# Mutations in a minibinder against a phasin domain-containing protein

The target is a bacterial phasin domain-containing protein.

Target sequence: MVEQFQKFGEEFHRAGKNGFDAAIRSFGDVNQGLQAIATKVADYQKKALEDGTRTFEKLMGAKSIEQAVEIQAQFAKTAYDTYIAEMSKIGQMYVAVARNAYKPVAQTVDKRAQEATS

Starting binder sequence: SDPDEEDRQMRKGITINFLAQLQLYIDQAEGVLSIIEFANPFGSKPFNEAIEHHEDLIEHNKRHYDKVQKILDALN

The two are predicted to dock like this:
């Protein structure tokens, strides 16, 4: 990967340093965003498993169907609220990745337009 | 009605529901792993760590599923 990246940069050296620099920044920003999303999803799933297991243990200790229904209802509410909050956070992270992928291309287009008019 | 049979049916239902939850977590983790692997053309260290973390989570959930399945078998 690093080898391929440097080879790509060498081929573009004389032809378009500005386009190369924009591509490098976009690539780095997108990569960072994807890594953050992967970490966030893993943390959510680990927490969800821990909470689910603890709820299972509470349910197995329940003394009545009424108590079990109450435990399950509370878990379902909390799990739903957590799911919605985490999906919102992950969605915002995807939007940031999309913006970062777009930003360097827009800057390159603007520079070419300026050069054409000068 | 038989209180012992009612209790057994309650615990059986609780256990079946938890197995379904574990299967959902396994499916979610496998889906996420597929996305990470597709997005890992760089071979970067944080992606490799995320892959390993999800593989460990999947394995742990499957072992837990097997243990809980034995609890269900004992209730049948």
């Amino acid at each position: 990967m690093v080898e391929q990246f440097q080879k790509f940069g060498e081929e573009f050296h004389r032809a378009g340093k500005n386009g190369f620099d924009a591509a490098i920044r976009s690539f780095g920003d997108v990569n960072q965003g994807l890594q953050a999303i992967a970490t966030k999803v893993a943390d959510y799933q680990k927490k969800a498993l821990e909470d689910g297991t603890r709820t299972f243990e509470k349910l197995m200790g329940a003394k009545s169907i009424e108590q079990a229904v109450e435990i399950q209802a509370q878990f379902a509410k909390t799990a739903y609220d957590t799911y919605i909050a985490e999906m919102s956070k992950i969605g915002q992270m995807y939007v940031a990745v999309a913006r970062n992928a777009y930003k360097p291309v827009a800057q390159t287009v603007d520079k070419r337009a300026q050069e054409a008019t000068s | 009605s038989d209180p012992d049979e009612e209790d057994r049916q309650m615990r059986k239902g609780i256990t079946i529901n938890f197995l379904a939850q574990l299967q959902l977590y396994i499916d979610q983790a496998e889906g996420v792993l597929s996305i990470i692997e597709f997005a890992n053309p760089f071979g970067s260290k944080p992606f490799n760590e995320a892959i390993e973390h999800h593989e460990d989570l999947i394995e742990h959930n499957k072992r837990h599923y097997d243990k809980v399945q034995k609890i269900l078998d004992a209730l049948n």

Nothing here rests on measurement; every structure and every outcome is a prediction.

1. We begin with M10F and R11I, which together render the binder less potent in predicted binding. In the parent sequence, binder Met10 rests against target Ile65, while binder Arg11 lies against target Met60 and hydrogen-bonds to the backbone of Met60 and Ala62. The candidate cannot be placed reliably on the target, and we cannot divide the blame between its mutations.

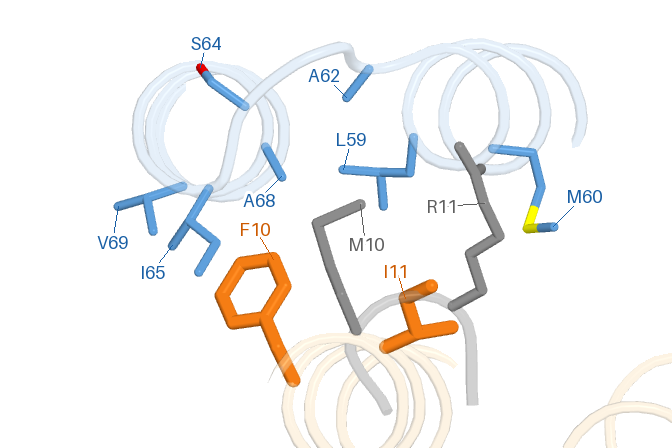
M10F and R11I near target Met60, Ala62 and Ile65, with old side chains gray, new ones orange and target residues blue. These views use one predicted model apiece and draw its polar contacts as dashes; the discussion ignores those that don't recur across predictions.

2. For the Q28L variant, predicted binding stays about the same. Glutamine and leucine both only graze target Gln45, so the hydrophobic replacement probably finds little surface to bury. We keep the parent sequence.

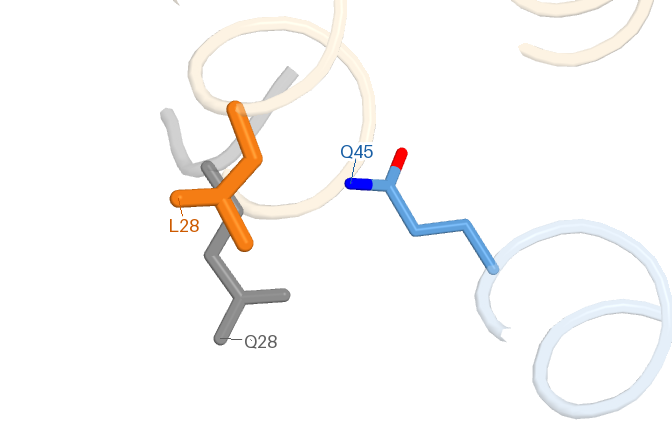
Q28L beside target Gln45.

3. The P46H variant shows essentially unchanged binding in the prediction. Pro46, in the binder's second helix, leans on target Gln35, and with histidine this becomes a backbone hydrogen bond to the same residue. The trade appears to be even, and it is not carried forward.

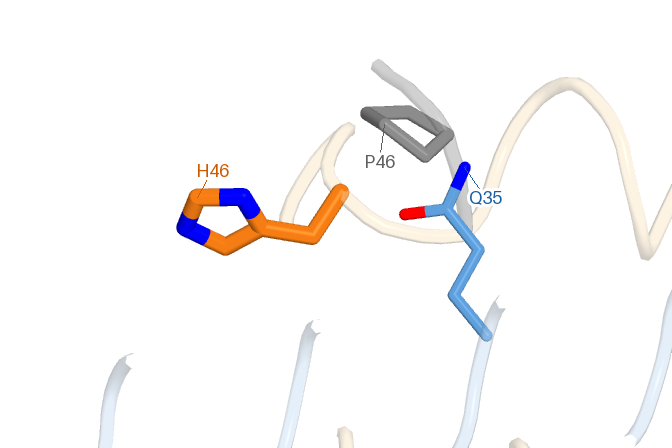
P46H beside target Gln35, with the old binder laid onto the new pose.

4. Set R11Y with S44N against the parent sequence, and the prediction comes back worse. Binder Arg11 engages target Met60 and Ala62, whereas Ser44, in the binder's loop, only brushes target Asn31. That makes position 11 the likelier culprit, though the mutations come together and there is no dependable model of their new contacts. Both are dropped.

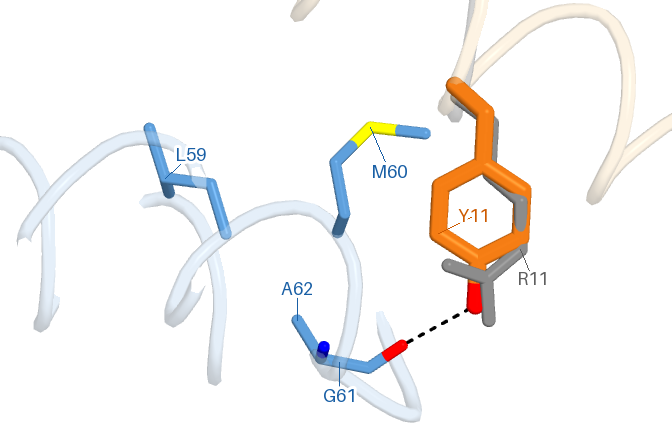
R11Y near target Leu59, Met60, Gly61 and Ala62.

5. If I had to sum up the predicted effect of F18K, it would be "far worse". Binder Phe18 sits against target Gly52, Thr53 and Phe56, and with lysine no convincing complex emerges. Glycine leaves room on a helix surface for a large ring, so I infer that a flexible, charged chain fills this space poorly and is costly to bury. Phenylalanine stays.

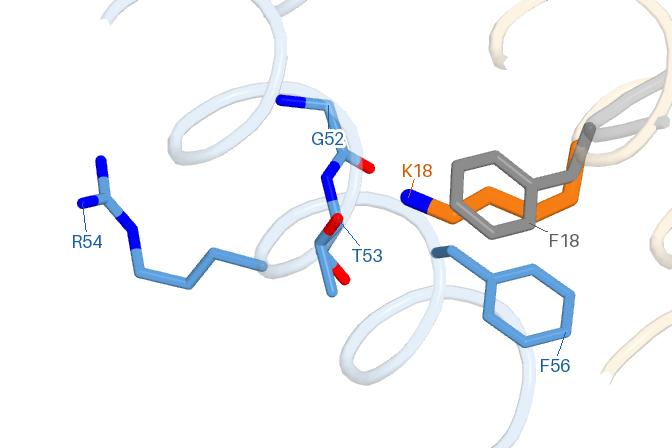
F18K near target Gly52, Thr53 and Phe56, with the variant laid onto the earlier design's pose.

6. R11S is predicted to render the binder less potent, so changing position 11 alone is enough to hurt. The candidate's placement is uncertain, but serine is probably too short to replace arginine's reach toward target Met60, and it also removes a positive charge. We set it aside.

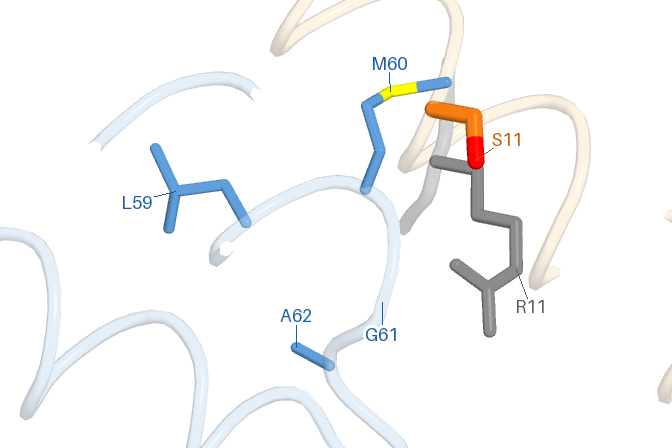
R11S near target Leu59, Met60, Gly61 and Ala62.

7. For the candidate carrying S44D and R63K, binding is expected to persist about unchanged. Aspartate gives up binder Ser44's faint touch on target Asn31, and binder position 63 has no lasting target contact as arginine or lysine. Little changes at the interface, and neither mutation is kept.

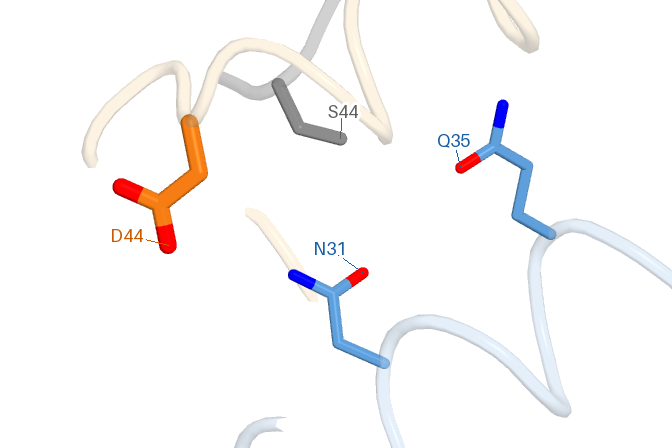
S44D near target Asn31 and Gln35.

8. Y25F with H53L shows much the same modelled binding as the parent sequence. Binder Phe25 keeps tyrosine's contacts with target Ala48 and Leu49, suggesting that the hydroxyl matters little. Binder Leu53 reaches target Thr39 and Ala42, where histidine has no steady partner, yet the extra contact brings no overall gain. The parent sequence stands.

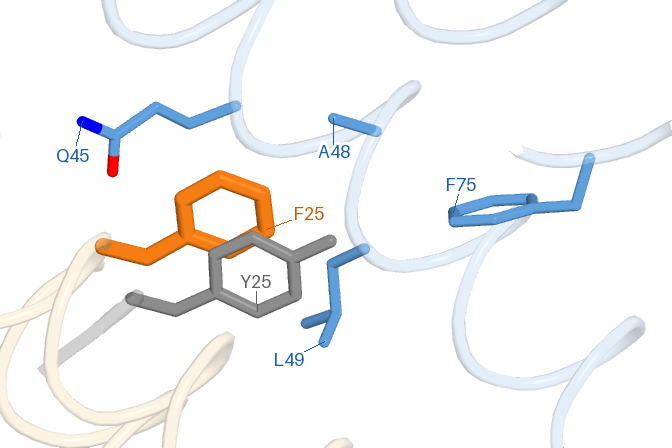
Y25F among target Gln45, Ala48, Leu49 and Phe75.

9. F47L, compared with the parent sequence, is predicted to bind better. Binder Phe47 touches target Asn31, Leu34 and Gln35, while leucine retains only Leu34. The contacts alone do not explain the gain, although a smaller side chain may let the helices settle together more comfortably. F47L joins the parent sequence.

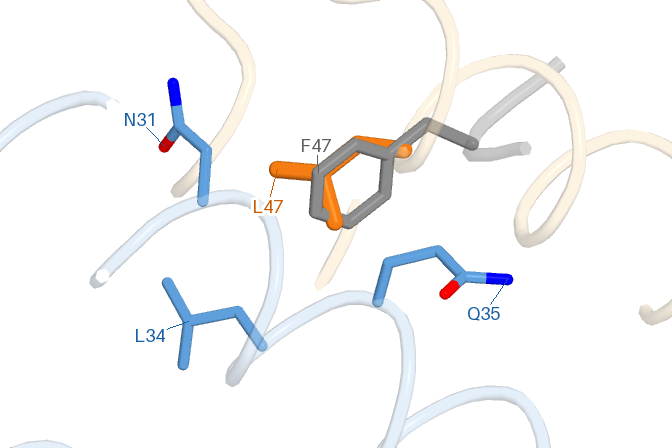
F47L beside target Asn31, Leu34 and Gln35.

10. In a word, the prediction for R11K is "better". In the current parent sequence, binder Arg11 lies against target Met60 and hydrogen-bonds to its backbone; lysine keeps the packing without the bond. Given the serine, isoleucine and tyrosine candidates, I infer that a long, flexible, positively charged chain matters more here than that hydrogen bond. We carry R11K forward.

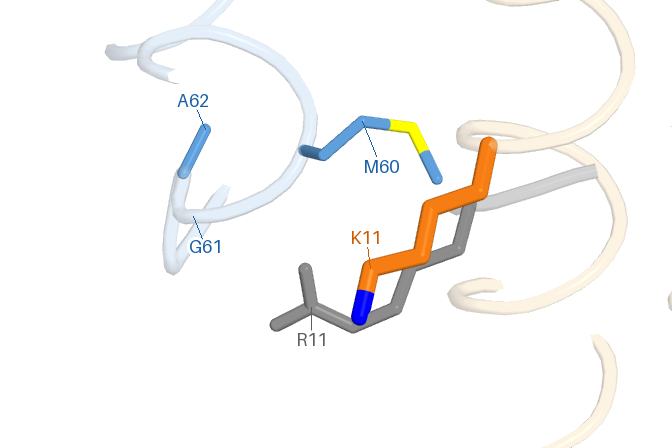
R11K near target Met60, Gly61 and Ala62.

11. L24F and H64K together render the binder more potent in the prediction. Binder Leu24 has no persistent target contact, but Phe24 meets target Tyr83, an aromatic partner. Binder Lys64 preserves histidine's contact with target Leu49 and hydrogen bond to Thr53, and also lies against that threonine. Binder Tyr25 gains contact with target Gln45 as well. Either mutation could be responsible, and both are kept.

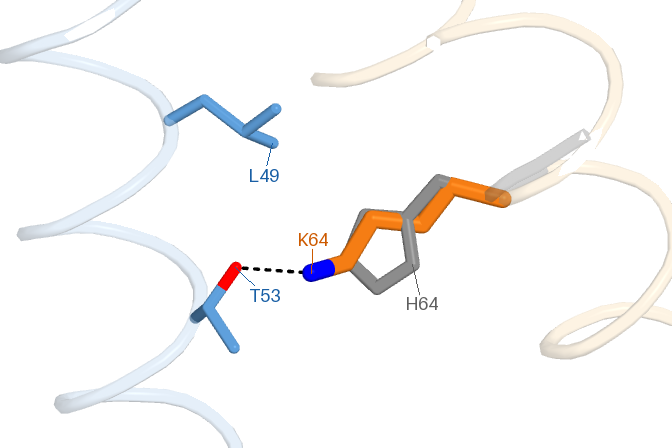
H64K beside target Leu49 and Thr53.

12. For the F18L variant, predicted binding deteriorates sharply. Leucine still touches target Phe56 but loses Gly52 and Thr53, and binder Ile14 loses target Met60. New contacts, from binder Leu22 and Tyr25 to target Leu49 and from binder Phe42 to target Phe27, do not compensate. Since leucine and lysine both fare badly, the site seems to need the ring's size and shape beyond simple hydrophobicity. We retain Phe18.

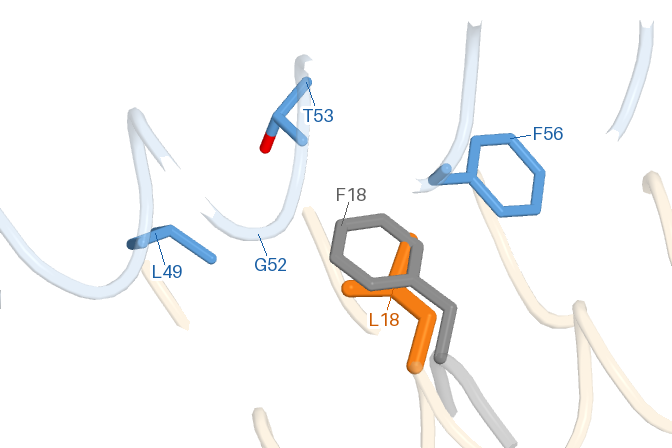
F18L among target Leu49, Gly52, Thr53 and Phe56.

13. The candidate with H53L and H54I shows improved predicted binding. Binder His53 only skims target Ala42 and Lys46, whereas leucine settles against Ala38, Thr39 and Ala42. Binder Ile54 stays on target Ala38, giving up histidine's hydrogen bond to that backbone and its contact with target Val41. Elsewhere, binder Ile35 meets target Tyr94, and binder Ser44 and Glu49 hydrogen-bond to target Asn31 and Gln35, respectively. Binder Lys64 loses target Leu49 and its bond to Thr53. Aliphatic chains plausibly suit this alanine-bearing surface, but neither mutation is isolated, and H53L gives no gain in its earlier pairing with Y25F. Both enter the parent sequence.

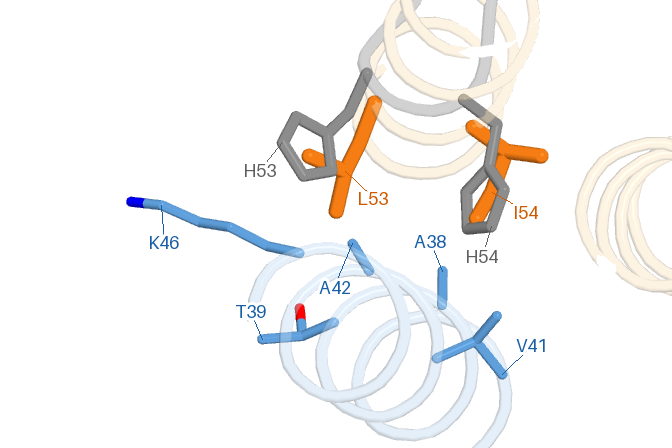
H53L and H54I near target Ala38, Thr39, Val41, Ala42 and Lys46.

14. Put Y25L with K64V beside the parent sequence, and computed binding is about equivalent. Binder Leu25 keeps tyrosine's backbone hydrogen bond to target Gln45 and its contacts with Gln45 and Ala48, adding Leu49. At binder position 64, valine exchanges target Thr53 for Leu49. This patch seems to tolerate smaller hydrophobic chains, but we adopt neither.

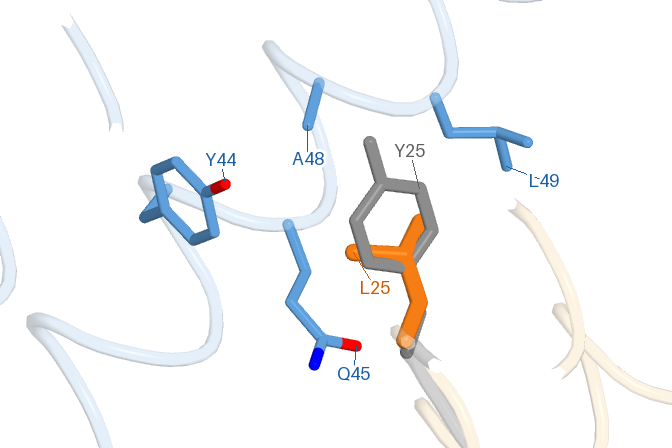
Y25L among target Tyr44, Gln45, Ala48 and Leu49.

15. My word for the predicted effect of P46Q is "neutral". Glutamine retains binder Pro46's contacts with target Asn31 and Gln35, adds Gln32 and hydrogen-bonds to Gln35. As with histidine here, polar contacts may merely replace interactions with water. Proline stays.

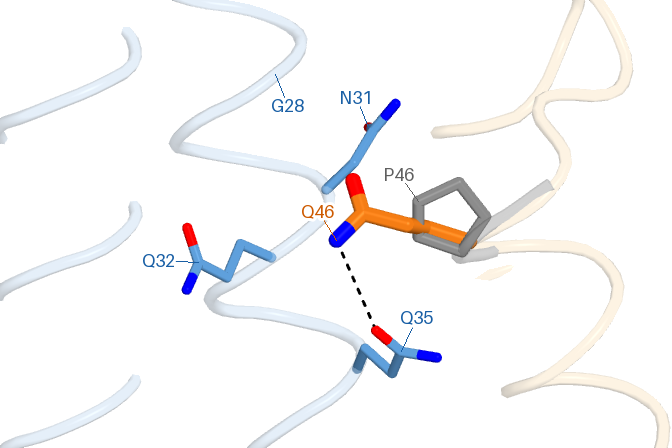
P46Q near target Asn31, Gln32 and Gln35.

16. Y25L alone is expected to leave the binder about as potent as before. Leucine maintains the backbone hydrogen bond and packing with target Gln45, while trading Ala48 for Leu49. An aromatic ring therefore looks optional at binder position 25, and the parent sequence is left as it is.

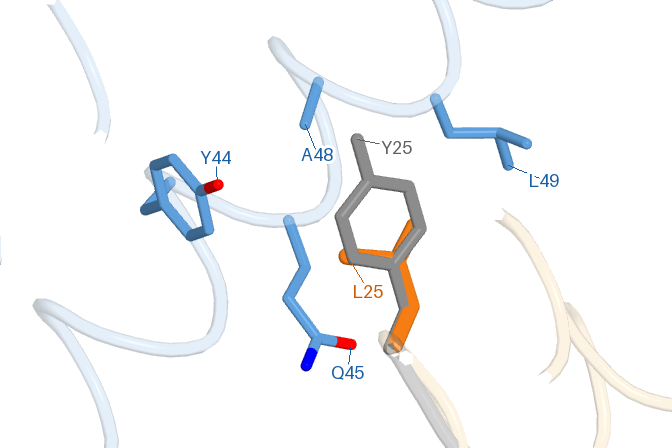
Y25L beside target Tyr44, Gln45, Ala48 and Leu49.

The best design overall is candidate 13, which carries R11K, L24F, F47L, H53L, H54I and H64K. Its predicted binding is far better than that of the starting sequence, and its interface is modelled with confidence.

Final binder sequence: SDPDEEDRQMKKGITINFLAQLQFYIDQAEGVLSIIEFANPFGSKPLNEAIELIEDLIEHNKRKYDKVQKILDALN

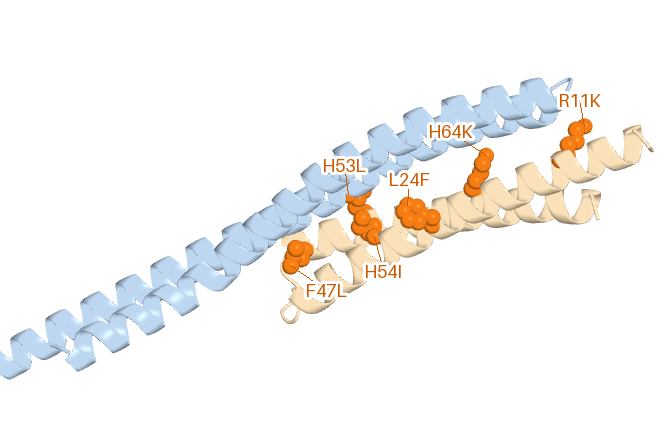
The final complex, with the target pale blue, the binder pale orange and side chains that differ from the start as orange spheres.

So what does this target want? On the binder's first helix, the predictions most strongly favor Phe18 against target Gly52, Thr53 and Phe56, with binder Ile14 and Thr15 sharing that phenylalanine. They favor a long, positive chain at binder position 11 beside target Met60, with lysine the best of those tried. Binder position 25 accepts either aromatic or aliphatic bulk.

On the second helix, they favor binder Leu47 against target Leu34, and the binder pair Leu53 and Ile54 around target Ala38. Binder Lys64 at target Thr53 is favored jointly with the first helix's Phe24 at target Tyr83. Hydrogen bonds to target Asn31, Gln35 and Gln45 complete the modelled interface, though polar replacements at binder position 46 bring no gain.

Above all, the predictions argue against exchanging the binder's ring at position 18 for a charged or smaller aliphatic chain, and against giving up length and positive charge at position 11.